The starting design was a 70-residue minibinder with three helices, and modelling could not place it reliably anywhere on its target, a bacterial dinitrogenase iron-molybdenum cofactor biosynthesis domain-containing protein. All structures here are computed models of target and binder, and all outcomes are predictions drawn from them, not measurements.

Target sequence: MKIFIAGKGKSLNEMVDDRFARCGYFVTYDTEKRDIVSFEENPYKEGTGGVGVKVANYIINNGFEAAIGPEPGPNSANILKEAGIKVYVFHGHIQDAVESFLKENEK

Starting binder sequence: GPLPPGYDRLQTEPLPAFSPEEQERILRVADIFGRGVARGELPGEDFVRALANLMVAFARARARRERRRQ

Predicted starting complex, target first:
């Protein structure tokens, strides 16, 4: 399954960002490969209007089944909830967020 | 580019047999994205893609629930 992570930077040692829709990087984790498969700079992080909607749209369009990040803003949260994409709120390093997610969801 | 696998089936069957709850969730997301298109915040193509992918996601979730019942 593909997991979206709202990351601050391009490494497992970087933090989960403190802003969901304006995070620095879109990080893709693949639970079958057990690896981060991409780091993509967020093209919407400095946008005006609709950033939460645009990022939620990105998450849906790329087939993510769950997300990890800070508490999302209301537009992102509402769209992801309706889409059945659970947001796991985490503060800390991306590597630790992945490990925490796997312990909670790999049963 | 070409659409993901399964989109052709969705295009020939408008709203497959989703539950009333699933249909309402789809329509609520469509309302949010549609308002974004009307305000110029999303291209209409992104709206259509998101709805199609949402329907695929619901079909996959249904298939997983059916496997667990067996």
């Amino acid at each position: 399954m593909k997991i979206f992570i709202a990351g601050k930077g391009k490494s497992l040692n970087e933090m989960v960002d403190d802003r969901f829709a304006r995070c620095g990087y879109f990080v893709t984790y693949d639970t079958e490969k057990r690896d981060i498969v991409s780091f993509e700079e967020n093209p919407y992080k400095e946008g005006t209007g609709g950033v939460g909607v645009k990022v939620a749209n990105y998450i849906i369009n790329n087939g993510f089944e769950a997300a990890i990040g800070p508490e999302p803003g209301p537009n992102s949260a509402n769209i992801l909830k309706e889409a059945g994409i659970k947001v796991y709120v985490f503060h800390g390093h991306i590597q630790d967020a992945v490990e925490s997610f796997l312990k909670e969801n790999e049963k | 580019g070409p659409l993901p696998p399964g989109y052709d089936r969705l295009q020939t069957e408008p709203l497959p047999a989703f539950s009333p709850e699933e249909q309402e969730r789809i329509l609520r997301v469509a309302d949010i994205f549609g308002r974004g298109v009307a305000r110029g915040e999303l291209p209409g193509e992104d709206f259509v893609r998101a709805l199609a992918n949402l329907m695929v996601a619901f079909a996959r979730a249904r298939a997983r629930r059916e496997r667990r019942r067996q």

Each mutation was made in the binder, and each mutant was compared with the current lead, initially the starting design.

## Mutant 1: R25->L

R25->L, in helix 2, ranked worse. It exchanged a long, positively charged side chain for a shorter hydrophobic one. Neither version had a dependable placement on the target, so contacts could not explain the drop.

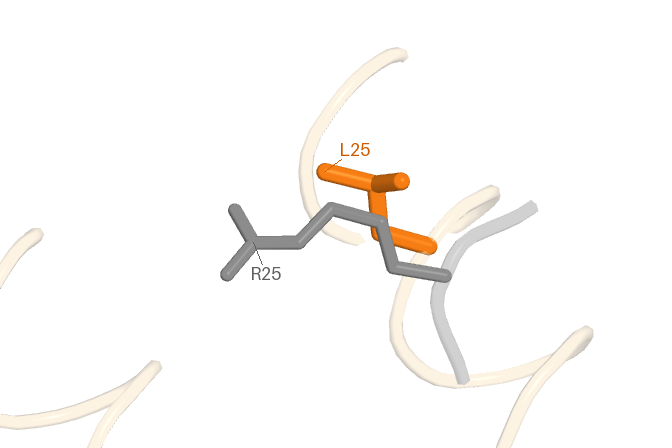
R25->L, with the old binder overlaid on the new pose, the old side chain gray and the new one orange; target residues, blue in other close-ups, are too distant to appear. The close-ups each come from a single predicted structure, whose polar contacts are dashed; the text follows the consensus of the predictions, so the two can differ.

## Mutant 2: R28->Q

R28->Q also ranked worse than the starting design. Glutamine kept this helix 2 position polar but removed its charge, and the binder's placement stayed uncertain.

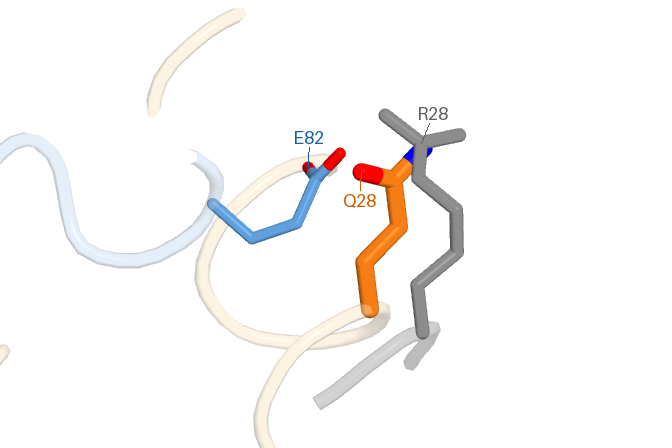
R28->Q beside target E82.

## Mutant 3: F33->G

With F33->G, the design ranked worse. Glycine removed a large aromatic group from helix 2 and tends to destabilize helices. Either effect could have mattered, but there was no reliable interface to inspect.

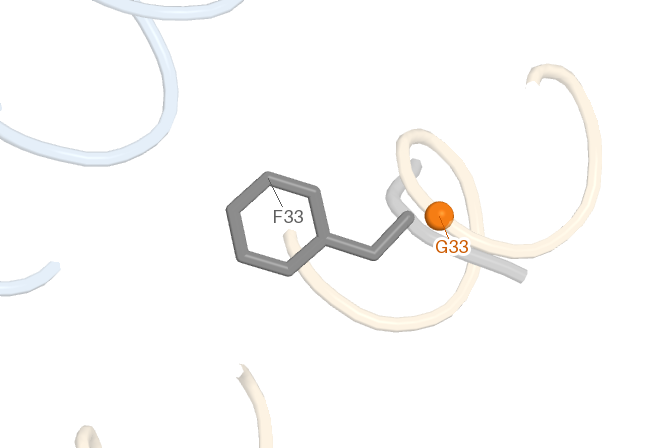
F33->G, with the old binder overlaid on the new pose and no target residue in range.

## Mutant 4: R25->W and R28->P

Together, R25->W and R28->P ranked worse, again without a settled placement. Helix 2 lost positive charge and gained a bulky ring and a proline, which interrupts helical hydrogen bonding. The effects of the two mutations could not be separated.

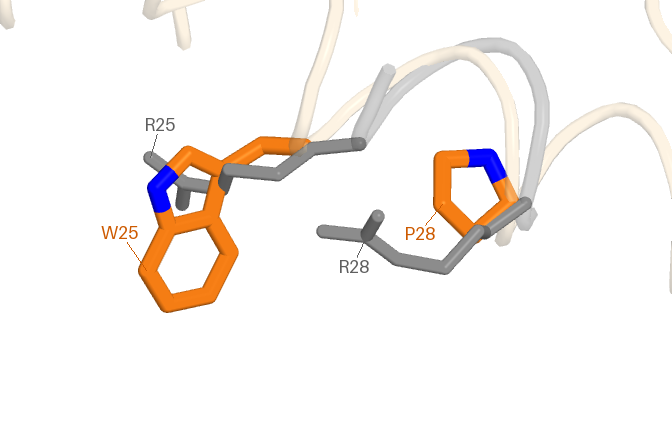
R25->W and R28->P, with the old binder overlaid on the new pose and no target residue nearby.

## Mutant 5: R25->G

Removing the side chain with R25->G gave a mutant that ranked worse. Like leucine, glycine did less well than arginine here, though the complex was too uncertain to show why.

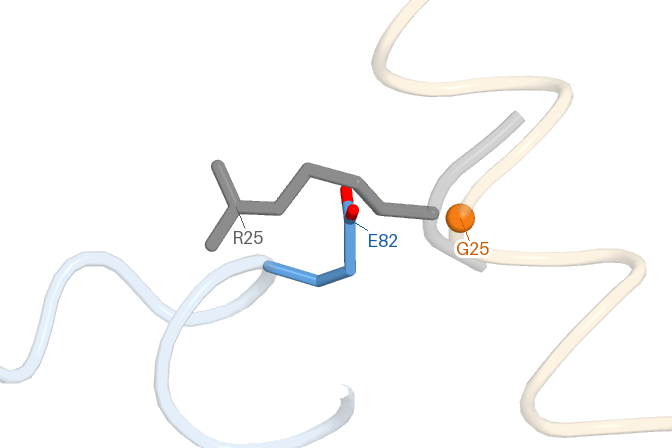
R25->G near target E82, with the old binder overlaid on the new pose.

## Mutant 6: F47->L

F47->L, in helix 3, left the ranking essentially unchanged. Trading the aromatic ring for a branched aliphatic side chain did not settle the binder, and the starting design remained the current lead.

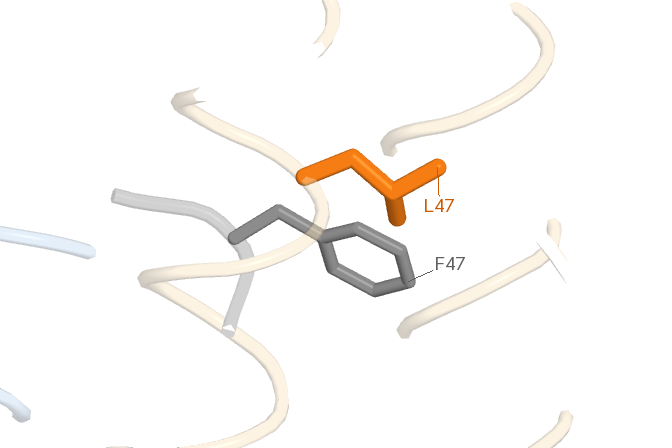
F47->L, with no target residue close enough to draw.

## Mutant 7: F47->M

F47->M ranked far better and became the current lead. The binder now took a well-defined position, with helices 2 and 3 against a largely helical patch of the target. Binder M47 itself only grazed target N57, too little contact to explain so large a gain. Flexible, unbranched methionine may have allowed a fit that phenylalanine and leucine did not.

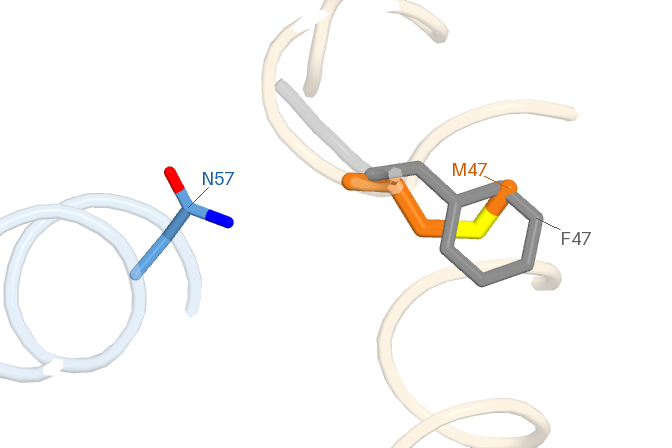
F47->M beside target N57.

## Mutant 8: R25->Y

Made on the M47 design, R25->Y ranked far worse. Binder R25 had rested against target E82 and hydrogen-bonded to its backbone. With tyrosine, the binder lost its defined placement. Arginine's reach and hydrogen-bond donors probably suited this spot in a way that a rigid ring could not match.

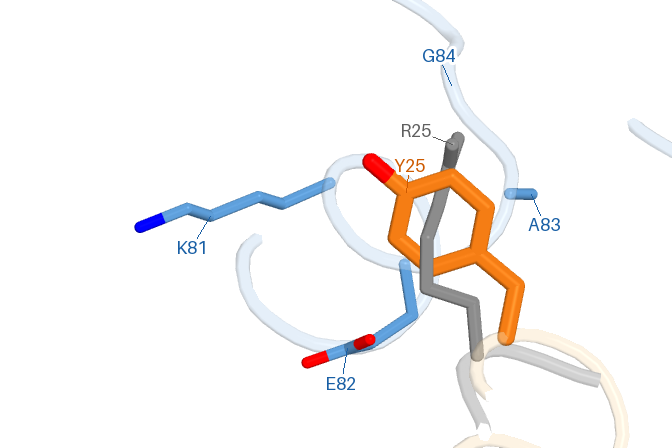
R25->Y with target K81, E82, A83 and G84.

## Mutant 9: R25->E

The charge reversal R25->E ranked far worse, and the model no longer placed the binder reliably. Glutamate cannot donate the hydrogen bond that arginine made to the backbone of target E82, and it may also have been repelled by that residue's acidic side chain.

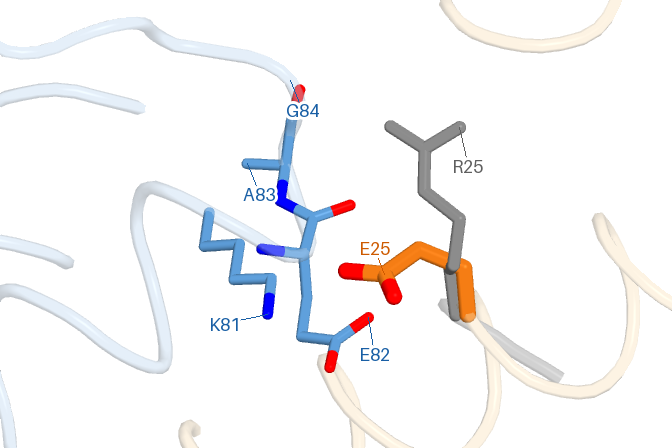
R25->E overlaid on the earlier design's pose, with target K81, E82, A83 and G84.

## Mutant 10: F58->M

F58->M, in helix 3, ranked far worse than the current lead. The phenylalanine had lain against target A83, whereas the methionine mutant had no dependable position. A broad, rigid ring likely covered the small alanine better than a flexible chain could.

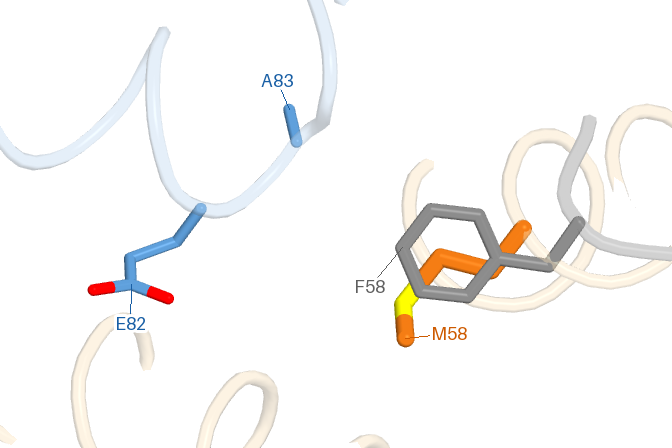
F58->M with target E82 and A83.

## Mutant 11: F33->I

With F33->I, the design ranked far worse. Binder F33 had spanned target V53, N57, I60 and I79, but isoleucine reached only V53. The shorter, branched side chain apparently could not fill this mostly hydrophobic patch.

The surrounding interface shifted too. Binder D46 lost its backbone hydrogen bonds to target N57 and N61, binder L42 moved from target N57 to V53, and binder N53 came to rest against target N61.

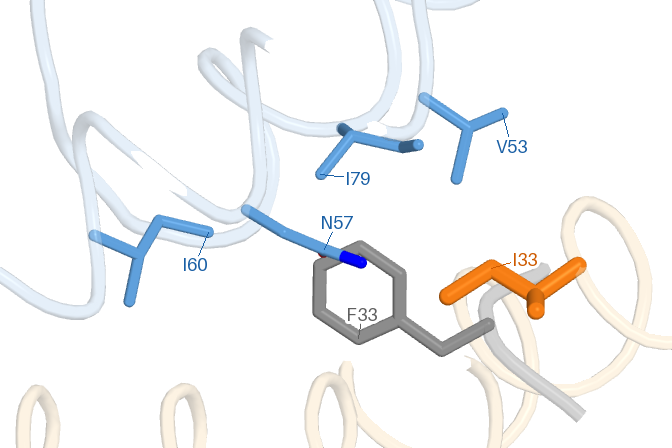
F33->I among target V53, N57, I60 and I79.

## Mutant 12: Q11->L and G36->A

The pair Q11->L and G36->A ranked better, and both were carried forward alongside M47. Position 11, in helix 1, had no consistent target contact before or after. In helix 2, the new A36 brushed target V53, where glycine had made no lasting contact, and binder L42 gained packing against target K54.

Alanine favors helices more than glycine does, so a steadier helix 2 is a plausible explanation. Neither mutation was tested alone, however, so the credit belongs to the pair.

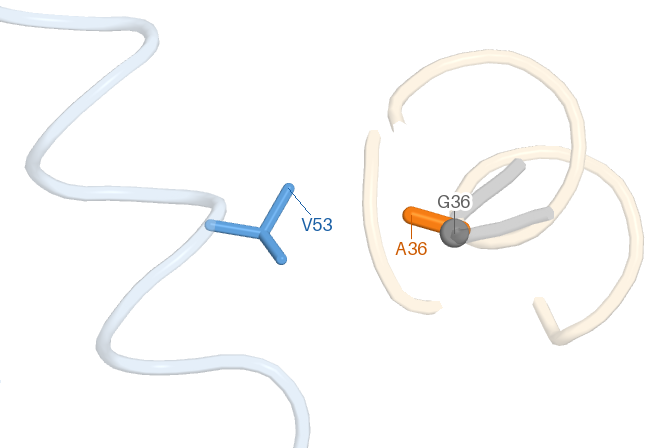
G36->A beside target V53.

## Mutant 13: P14->L

P14->L ranked better and joined the current lead. Neither proline nor leucine consistently touched the target from this helix 1 position, so contacts did not account for the gain. Removing proline may have helped the binder's own fold by allowing a more regular helix.

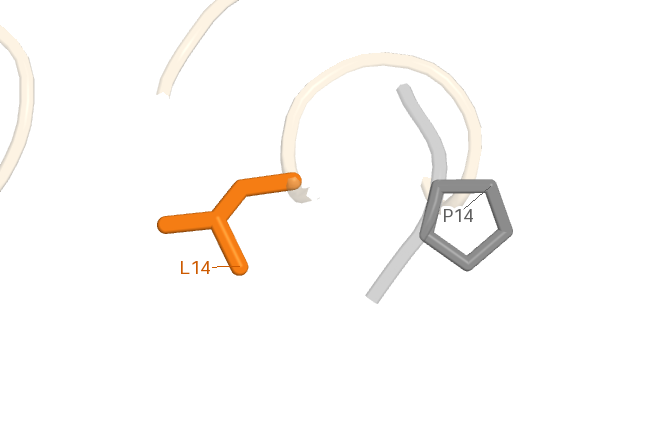
P14->L, with the old binder overlaid on the new pose and no target residue in range.

## Mutant 14: R25->N and E41->W

Combining R25->N with E41->W gave a mutant that ranked far worse and had no clear placement. In the current lead, binder R25 hydrogen-bonded to the backbone of target E82, while binder loop residue E41 lay against target G49 and G50. Asparagine may have been too short, or tryptophan too bulky for that glycine loop. Given the earlier results at position 25, the drop could not be pinned on tryptophan.

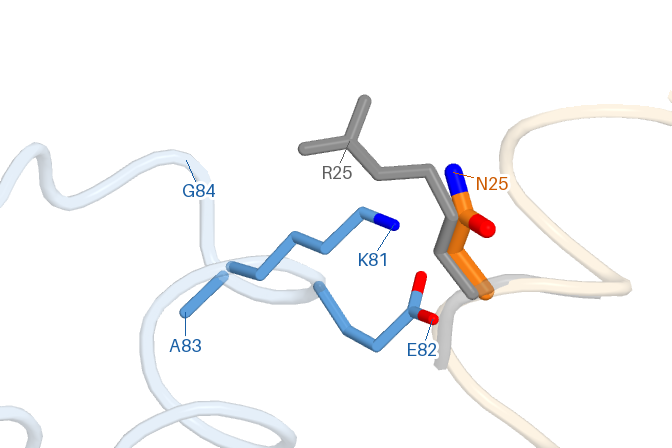
R25->N overlaid on the earlier design's pose, with target K81, E82, A83 and G84.

## Mutant 15: V29->A and A50->L

V29->A with A50->L ranked far worse, leaving the binder's position uncertain. Binder V29 had touched target E82, and binder A50 had sat against target I60 with a backbone hydrogen bond to target N61. Shrinking the valine may have left a gap, while enlarging the alanine may have crowded a close approach between helices. Either or both could have been responsible.

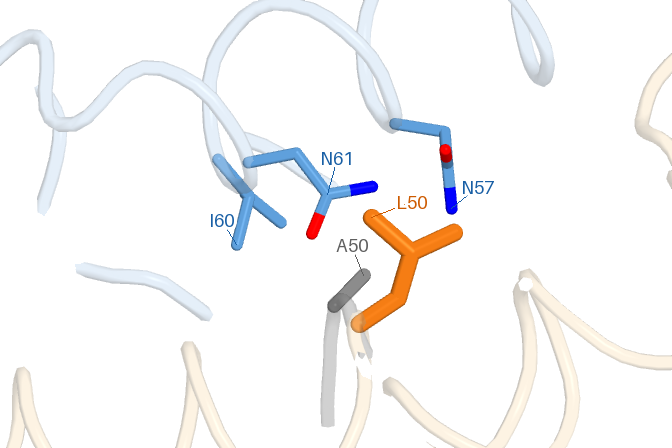
A50->L overlaid on the earlier design's pose, with target N57, I60 and N61.

## Mutant 16: M47->Y and A50->T

The mutant carrying M47->Y and A50->T ranked far worse. Tyrosine lost methionine's light touch on target N57 and made no stable target contact of its own. Threonine hydrogen-bonded to target N57 and N61 and packed against N57 and I60, and binder N53 gained packing on target N61.

Elsewhere, binder L42 lost contact with target K54 and N57, and binder D46 lost its backbone hydrogen bond to target N57. The new contacts seem to have come at the expense of the neighboring fit, although neither mutation could be blamed individually.

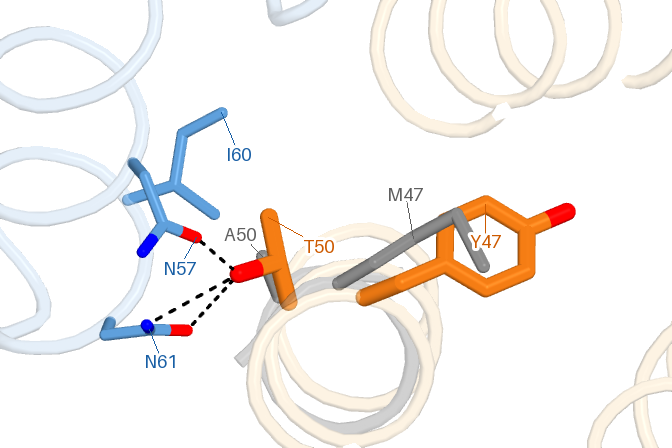
M47->Y and A50->T with target N57, I60 and N61.

## The final design and what the target favors

The best design overall was mutant 13, which carried Q11->L, P14->L, G36->A and F47->M and ranked far better than the start.

Final binder sequence: GPLPPGYDRLLTELLPAFSPEEQERILRVADIFGRAVARGELPGEDMVRALANLMVAFARARARRERRRQ

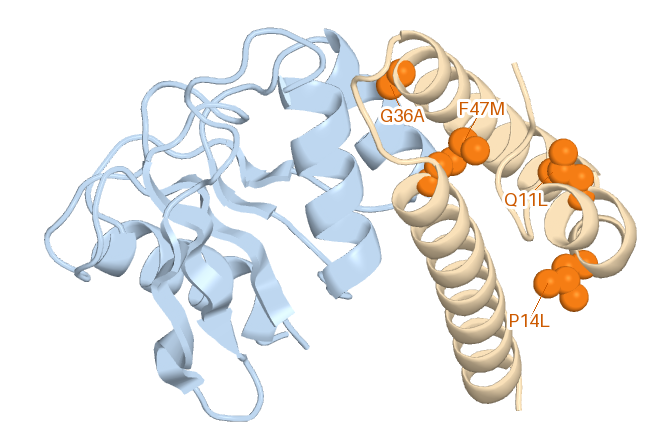
The final complex, with the target pale blue, the binder pale orange and side chains that differ from the start as orange spheres.

The predictions favor a binder that covers the target's hydrophobic helical surface with aromatic rings: binder F33 across target V53, N57, I60 and I79, and binder F58 on target A83. Hydrophobicity alone was not enough at either position. Binder I32, A36 and L54 extended this packing onto target I79, V53 and A83, respectively, while the binder's loop laid E41 on target G49 and G50, and L42 on target K54 and N57.

Around that center, the models favor arginine near the target's acidic residues. Binder R25 hydrogen-bonded to the backbone of target E82, and every mutant that replaced it ranked worse. Binder R28 formed a salt bridge with the same glutamate, with V29 packed alongside. Binder R64, which was never varied, paired with target E65.

Near target N57 and N61, the predictions favor preserving the backbone hydrogen bonds of binder D46 and A50, with flexible methionine at position 47 and probably a small side chain at 50. Helix-friendly residues in place of proline or glycine also appear useful, even with little target contact. The changes to avoid, by these predictions, are removing binder R25 or R28, giving up the rings at 33 and 58, and, less certainly, enlarging A50, even when that adds hydrogen bonds.